Q: The target is a bacterial pyridoxamine 5'-phosphate oxidase N-terminal domain-containing protein.

Target sequence: MTRDQVLEFVKAHPASFMATVDGGEPRVRAMHTALIEPVGLTFCTGVNKDVHRQLVANPSVELAYWDPKTGVQVRVRGEMEHLDDLDLKKRIVNDVFTFLQPVVEQFGYDVLSLFRLAKGTSIVWRAAQGAAPMEVAEF

Starting minibinder: MSERQKLLVRLIRKKVKKYKKAKEEGDFNAEVILYYQVDFLLGLLKDISDDEDTEEIIEEVEKILSQ

Predicted starting complex, target first:
């Protein structure tokens, strides 16, 4: 898959499982991909979440995306950039995570933390191809 | 409960209903996204929890998410 094909796959399947590192140990959890854009994959989490602390300490990450209908898995690995961008937080809350609007009114935007995966490596597995080598490309 | 606690409980209950429906219908992406959204709100509620009623709601929701 090209970078644009990965972005289109993620737009169709924005639920990810994000692997992070915590003191040399693996951690994984579900993460919603908030923005899927040419600049990369942007995530919004809470500053009090373990994933925030983990990504600040070690930006190394792998994302897994899955289409159960076609049996296609796309993984993207790289390093997260921690973003300090109030306008971007506002855009995400207003356009994507609208359920957070009353939350930011009561708690402010400082409860939110933004991360972006701008580049890395994509790895594609297809159930239809069985044991064939995975497709590896630049993301 | 405080006004912030009441807000979070209201939002959590609304999202939990949608989460259960997505799970029942086998809508994988919706289920994962709604799990994330409930878990995020629950984290905020935990940060400000100061009474038994709030703690009981937290435990109930954690049980639902672990199923």
């Amino acid at each position: 898959m090209t970078r644009d094909q990965v972005l289109e796959f993620v737009k169709a399947h924005p639920a990810s499982f994000m692997a992070t590192v915590d003191g040399g140990e693996p951690r994984v959890r579900a993460m919603h991909t908030a923005l899927i854009e040419p600049v990369g994959l942007t995530f919004c989490t809470g500053v009090n979440k373990d994933v925030h602390r983990q990504l600040v300490a070690n930006p190394s990450v792998e994302l897994a995306y899955w289409d159960p209908k076609t049996g296609v898995q796309v993984r993207v690995r790289g390093e997260m950039e921690h973003l300090d961008d109030l306008d971007l937080k506002k855009r995400i809350v207003n356009d994507v995570f609208t359920f957070l609007q009353p939350v930011v009114e009561q708690f402010g935007y400082d409860v939110l933390s933004l991360f972006r995966l701008a580049k890395g490596t994509s790895i594609v597995w297809r159930a239809a191809q069985g044991a064939a080598p995975m497709e590896v490309a630049e993301f | 409960m405080s006004e912030r606690q009441k807000l979070l409980v209201r939002l959590i209950r609304k999202k939990v209903k949608k989460y259960k429906k997505a799970k029942e219908e086998g809508d994988f992406n919706a289920e994962v996204i709604l799990y994330y959204q409930v878990d995020f709100l629950l984290g905020l509620l935990k940060d400000i929890s100061d009474d038994e009623d709030t703690e009981e709601i937290i435990e109930e929701v954690e049980k639902i998410l672990s199923q």

A: Every structure and outcome here is a computed prediction, not a measurement.

Q: Binder Leu11, in helix 1, rests against target Pro102. Would you expect p.Leu11Ile to destabilise the complex?

A: No, predicted stability stays about the same, so the starting design remains the incumbent, our best so far. Isoleucine only grazes target Phe99, Pro102 and Val103, suggesting that close packing here is dispensable.

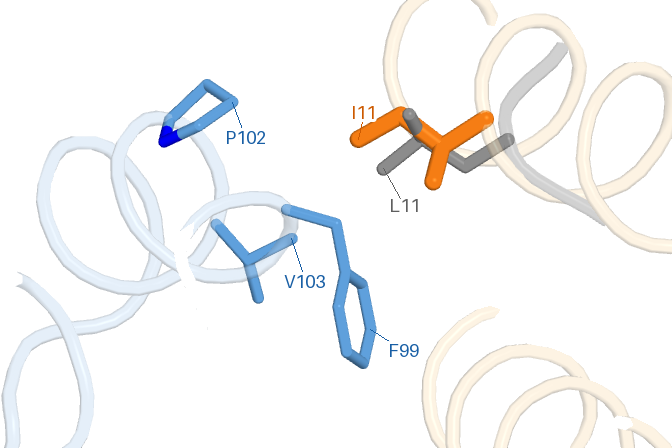
Mutation p.Leu11Ile, old side chain gray and new orange, with target Phe99, Pro102 and Val103 in blue. The close-ups each come from a single predicted structure, whose polar contacts are dashed; the text counts only contacts that most of the models share.

Q: Binder Asp47, in helix 2, hydrogen-bonds to target Asn48. True or false: p.Asp47His strengthens binding.

A: False; predicted binding is essentially unchanged. Histidine hardly reaches Asn48, so the lost bond seems to matter little.

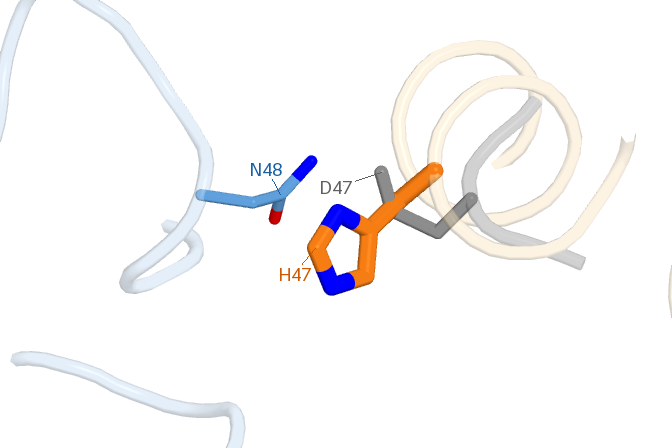
Mutation p.Asp47His beside target Asn48.

Q: Binder Lys15, in helix 1, lies against target Phe99. Is the p.Lys15Gln variant predicted to bind more strongly?

A: Yes, it is, and it becomes the incumbent. Glutamine merely brushes Phe99, so contacts don't explain the gain, though removing a charge beside a hydrophobic patch may help.

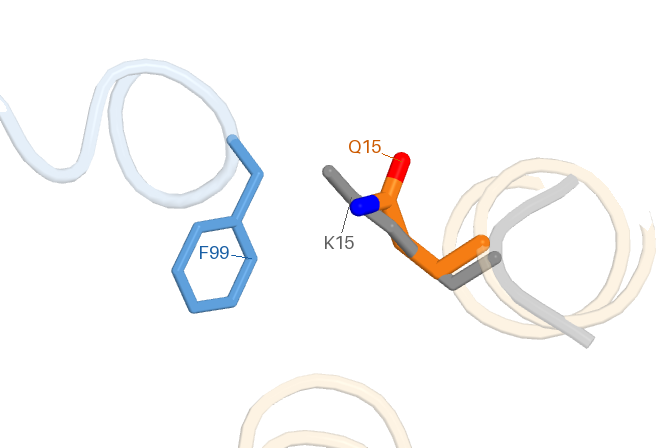
Mutation p.Lys15Gln beside target Phe99.

Q: Back to binder Leu11, against target Pro102. Would you expect p.Leu11Met to destabilise the complex?

A: Yes, the prediction is far worse, although methionine contacts both Pro102 and Val103 on the target. Since isoleucine is tolerated, this position may prefer a compact, branched side chain.

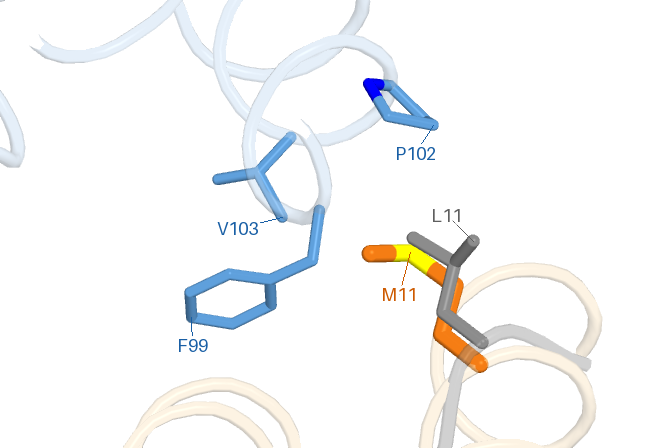
Mutation p.Leu11Met with target Phe99, Pro102 and Val103.

Q: Binder Tyr36, in helix 2, sits among target Met31, His32 and Phe97 and hydrogen-bonds to the Cys44 backbone. True or false: p.Tyr36Phe strengthens binding.

A: True, predicted binding improves, and the mutation is carried forward. The ring keeps its packing without the hydrogen bond. Perhaps that bond doesn't repay the cost of stripping water from the hydroxyl.

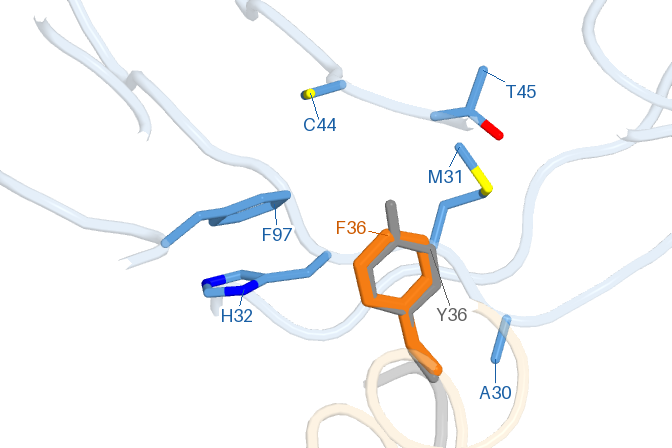
Mutation p.Tyr36Phe with target Met31, His32, Cys44 and Phe97.

Q: Binder Asp47 still bonds to target Asn48. Is p.Asp47Ala predicted to bind more strongly?

A: No, it appears comparable. Like histidine, alanine makes scant contact with Asn48, again suggesting that the bond is optional.

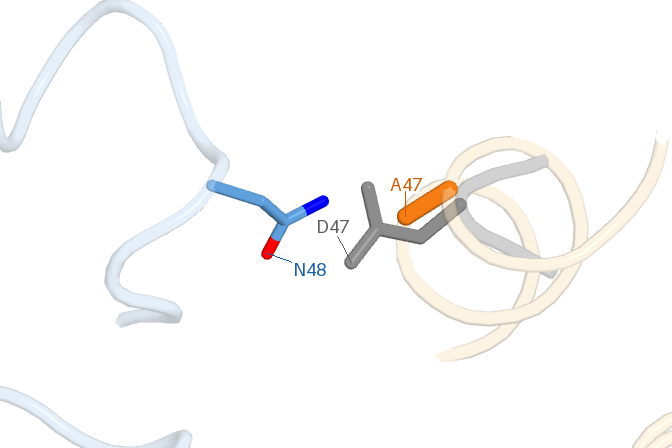
Mutation p.Asp47Ala beside target Asn48.

Q: Binder Asp51, in a loop, has no lasting contact with the target. Would you expect p.Asp51Asn to destabilise the complex?

A: No, modelled stability is similar. Asparagine also stays clear of the target, which probably explains it.

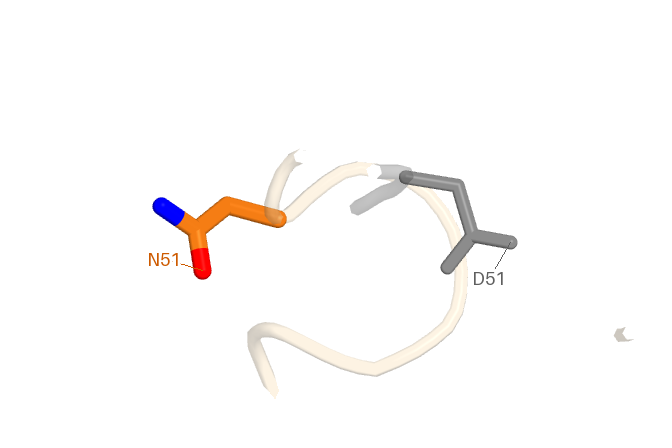
Mutation p.Asp51Asn, with the old binder laid onto the new pose.

Q: Binder Arg4, in helix 1, touches target Phe107 and hydrogen-bonds to the Gln106 backbone. True or false: p.Arg4Lys strengthens binding. But take p.Ile33Met first, where binder Ile33, in helix 2, touches target Pro14, Ala15 and His32.

A: False for p.Ile33Met; predicted binding gets much weaker. Methionine keeps His32 but trades Pro14 and Ala15 for target Phe97, while binder Phe28 leaves target Trp66 and Pro68. The longer chain may shift the helix.

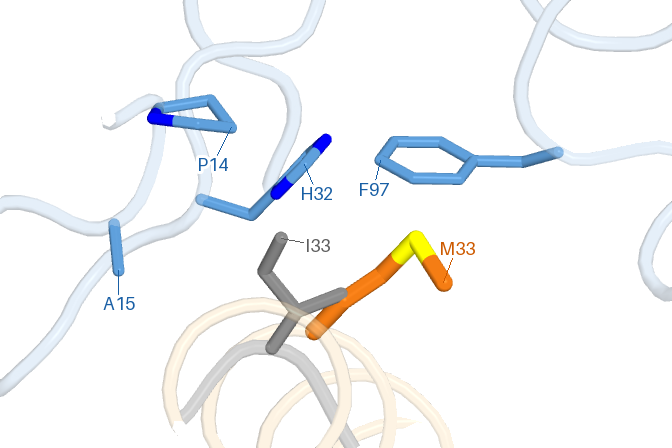
Mutation p.Ile33Met with target Pro14, Ala15, His32 and Phe97.

Q: Binder Leu8, in helix 1, leans on target Phe107. Is p.Leu8Thr predicted to bind more strongly?

A: No, it is predicted to bind more weakly. Threonine only skims Phe107, and is probably too short and polar to cover that ring.

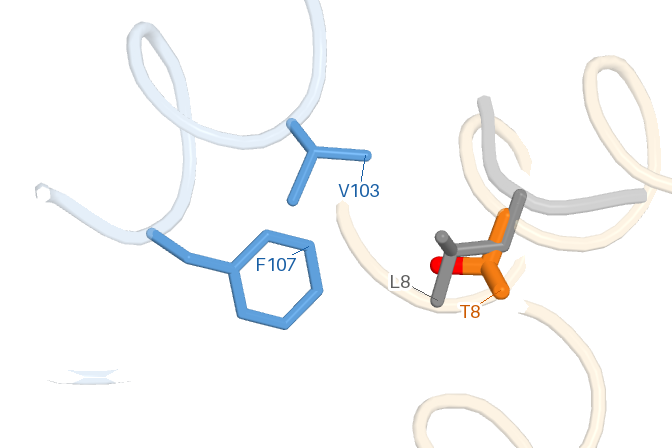
Mutation p.Leu8Thr with target Val103 and Phe107.

Q: Now binder Arg4, with its contact to target Phe107 and bond to the Gln106 backbone. Would you expect p.Arg4Lys to destabilise the complex?

A: No, computed stability holds. Lysine loses the hydrogen bond but lies along both residues, which may compensate.

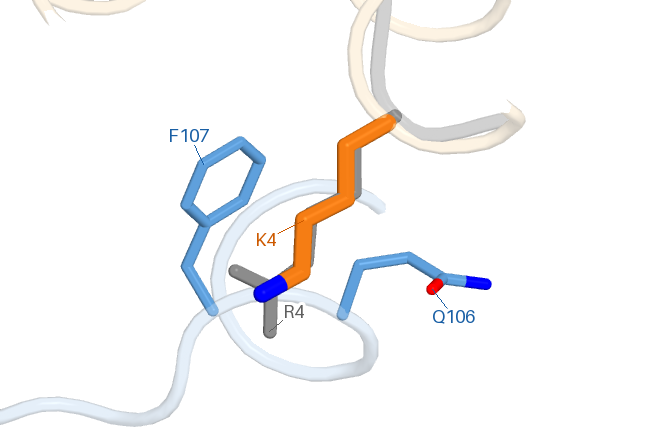
Mutation p.Arg4Lys with target Gln106 and Phe107.

Q: Binder Phe40, in helix 2, nestles against target Thr45, Gly46, Leu100 and Leu112. True or false: p.Phe40Tyr strengthens binding.

A: False; predicted binding falls sharply. Tyrosine retains only Leu100, and binder Phe28 loses target Trp66 and Pro68. The pocket seemingly cannot accommodate the added hydroxyl.

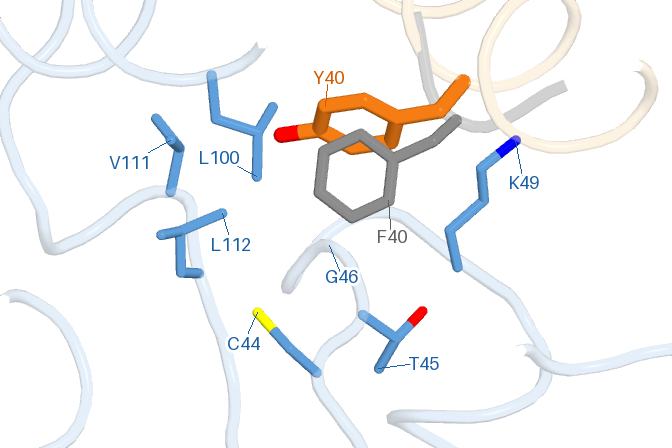
Mutation p.Phe40Tyr with target Thr45, Gly46, Leu100 and Leu112.

Q: Binder Phe36 contacts target Met31, His32 and Phe97. Is p.Phe36Leu predicted to bind more strongly?

A: No, modelled binding is far weaker. Leucine exchanges Phe97 for target Ala30, and binder Phe28 and Asn29 lose contacts too. Reaching Phe97 may take an aromatic ring.

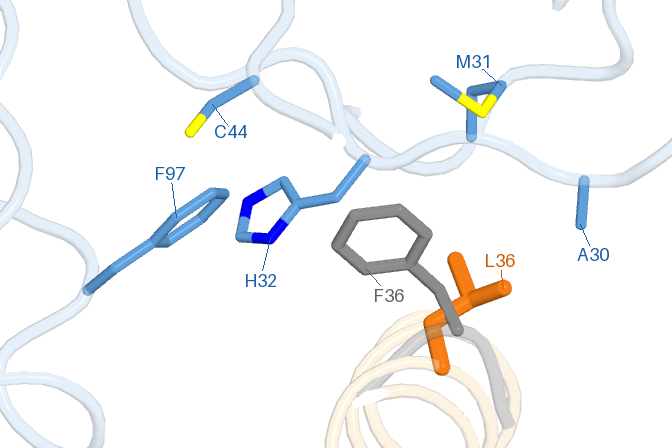
Mutation p.Phe36Leu with target Ala30, Met31, His32 and Phe97.

Q: Binder Val32, in helix 2, meets target Ala15 and Phe17. Would you expect p.Val32Met to destabilise the complex?

A: No, predicted stability is much the same. Methionine keeps only Phe17, and that hydrophobic contact may suffice.

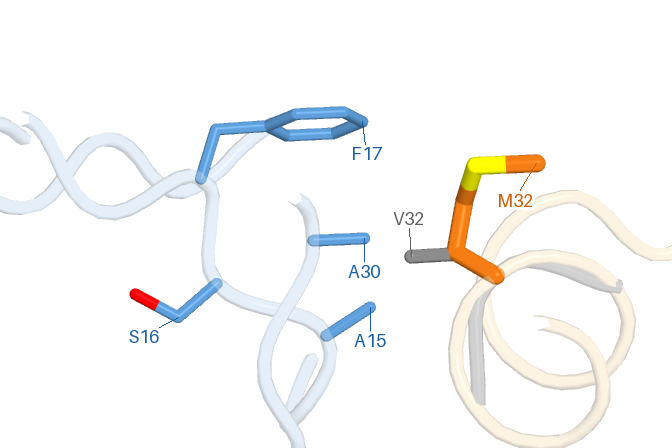
Mutation p.Val32Met with target Ala15 and Phe17.

Q: Binder Asn29, in helix 2, touches target His13 and Ala15, hydrogen-bonding to the latter's backbone. True or false: p.Asn29Gln strengthens binding.

A: True, computed binding improves, giving a new incumbent. Glutamine makes the same contacts, so they don't explain the gain. Its extra length might allow a more relaxed hydrogen bond.

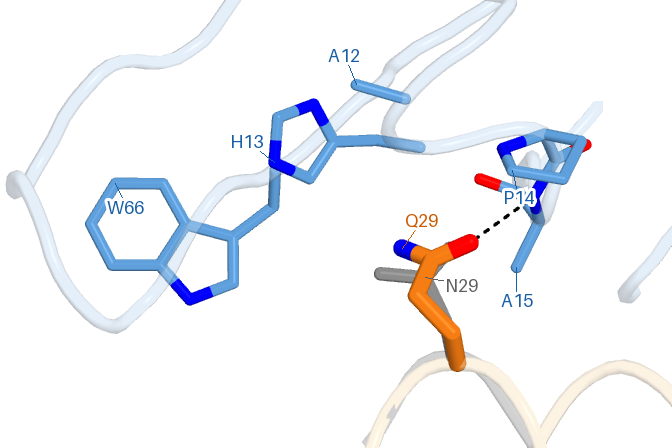
Mutation p.Asn29Gln with target His13 and Ala15.

Q: Binder Gln37, in helix 2, rests on target Phe99. Is p.Gln37Val predicted to bind more strongly?

A: No, weaker binding is expected. Valine still touches Phe99, so the contacts offer no clear cause. Its poorer helix-forming tendency could contribute.

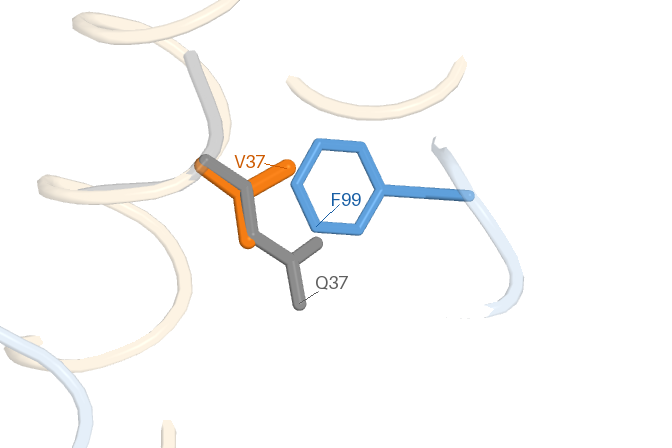
Mutation p.Gln37Val beside target Phe99.

Q: Binder Phe40 now touches target Thr45, Gly46, Phe99, Leu100 and Leu112. Would you expect p.Phe40Leu to destabilise the complex?

A: No, predicted stability is comparable, and phenylalanine stays. Leucine keeps just Thr45 and Leu100, so this pocket appears to tolerate a smaller hydrophobic group far better than tyrosine.

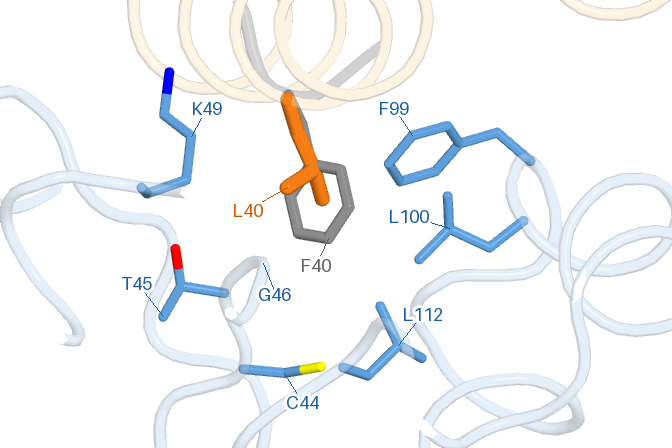
Mutation p.Phe40Leu with target Thr45, Gly46, Phe99, Leu100 and Leu112.

Q: Binder Phe36 remains among target Met31, His32 and Phe97. True or false: p.Phe36Ala strengthens binding.

A: False; predicted binding gets weaker. Alanine only brushes target Ala30 and His32, and binder Asp39 loses a backbone hydrogen bond to target Lys49. The ring again seems valuable, though size alone can't explain the larger drop in the leucine trial, made on an earlier incumbent.

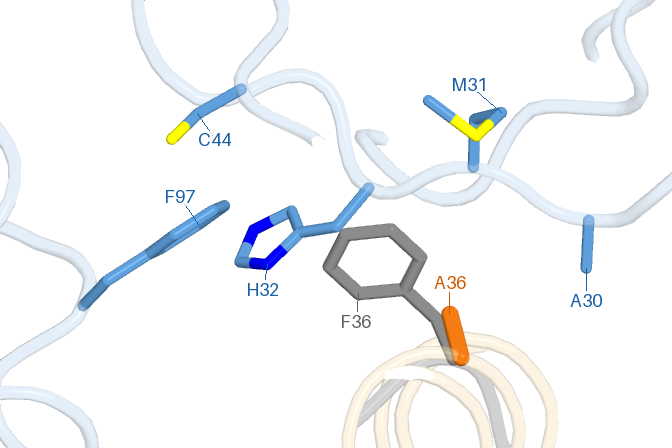
Mutation p.Phe36Ala with target Ala30, Met31, His32 and Phe97.

Q: Binder Gln29 contacts target His13 and Ala15 and bonds to the Ala15 backbone. Is p.Gln29Leu predicted to bind more strongly?

A: No, it is modelled as binding far more weakly. Leucine's side chain cannot hydrogen-bond and only grazes target Ala12, His13 and Ala15, while binder Phe28 and Val32 lose contacts. An amide probably anchors this end of the helix.

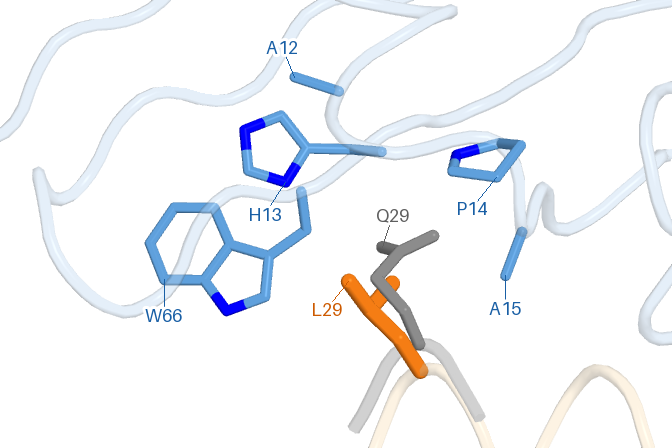
Mutation p.Gln29Leu with target Ala12, His13 and Ala15.

Q: Which design is best overall?

A: The one carrying p.Lys15Gln, p.Tyr36Phe and p.Asn29Gln. It is predicted to be far better than the start, with a confidently modelled interface.

Final sequence: MSERQKLLVRLIRKQVKKYKKAKEEGDFQAEVILYFQVDFLLGLLKDISDDEDTEEIIEEVEKILSQ

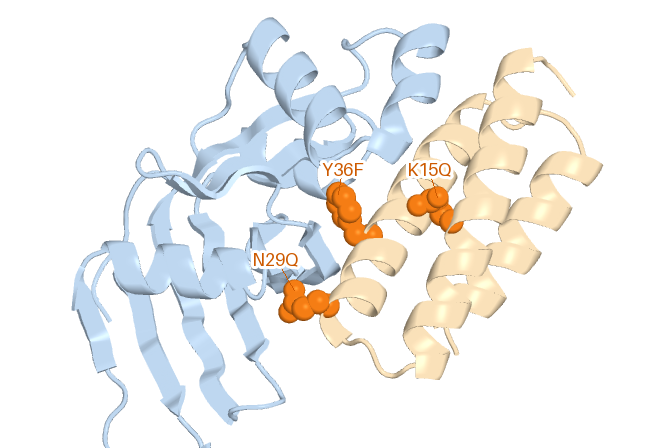
The final complex, target pale blue and binder pale orange, with side chains that differ from the start as orange spheres.

Q: What does this target want from a binder?

A: The predictions favor a closely fitted helix 2. They prefer glutamine at binder position 29, bonding to the target's Ala15 backbone, and isoleucine over methionine at 33, against target Ala15 and His32. Position 36 does best with phenylalanine reaching target Phe97, position 37 with glutamine rather than valine, and position 40 with phenylalanine or leucine beside target Leu100.

On helix 1, they favor leucine at 8 covering target Phe107, leucine or isoleucine at 11 near target Pro102, and glutamine over lysine at 15. Binder positions 4, 32, 47 and 51 tolerate the substitutions tried.

The predictions argue against tyrosine or the smaller aliphatic residues at 36, tyrosine at 40, methionine at 11 or 33, threonine at 8, and giving up the amide at 29.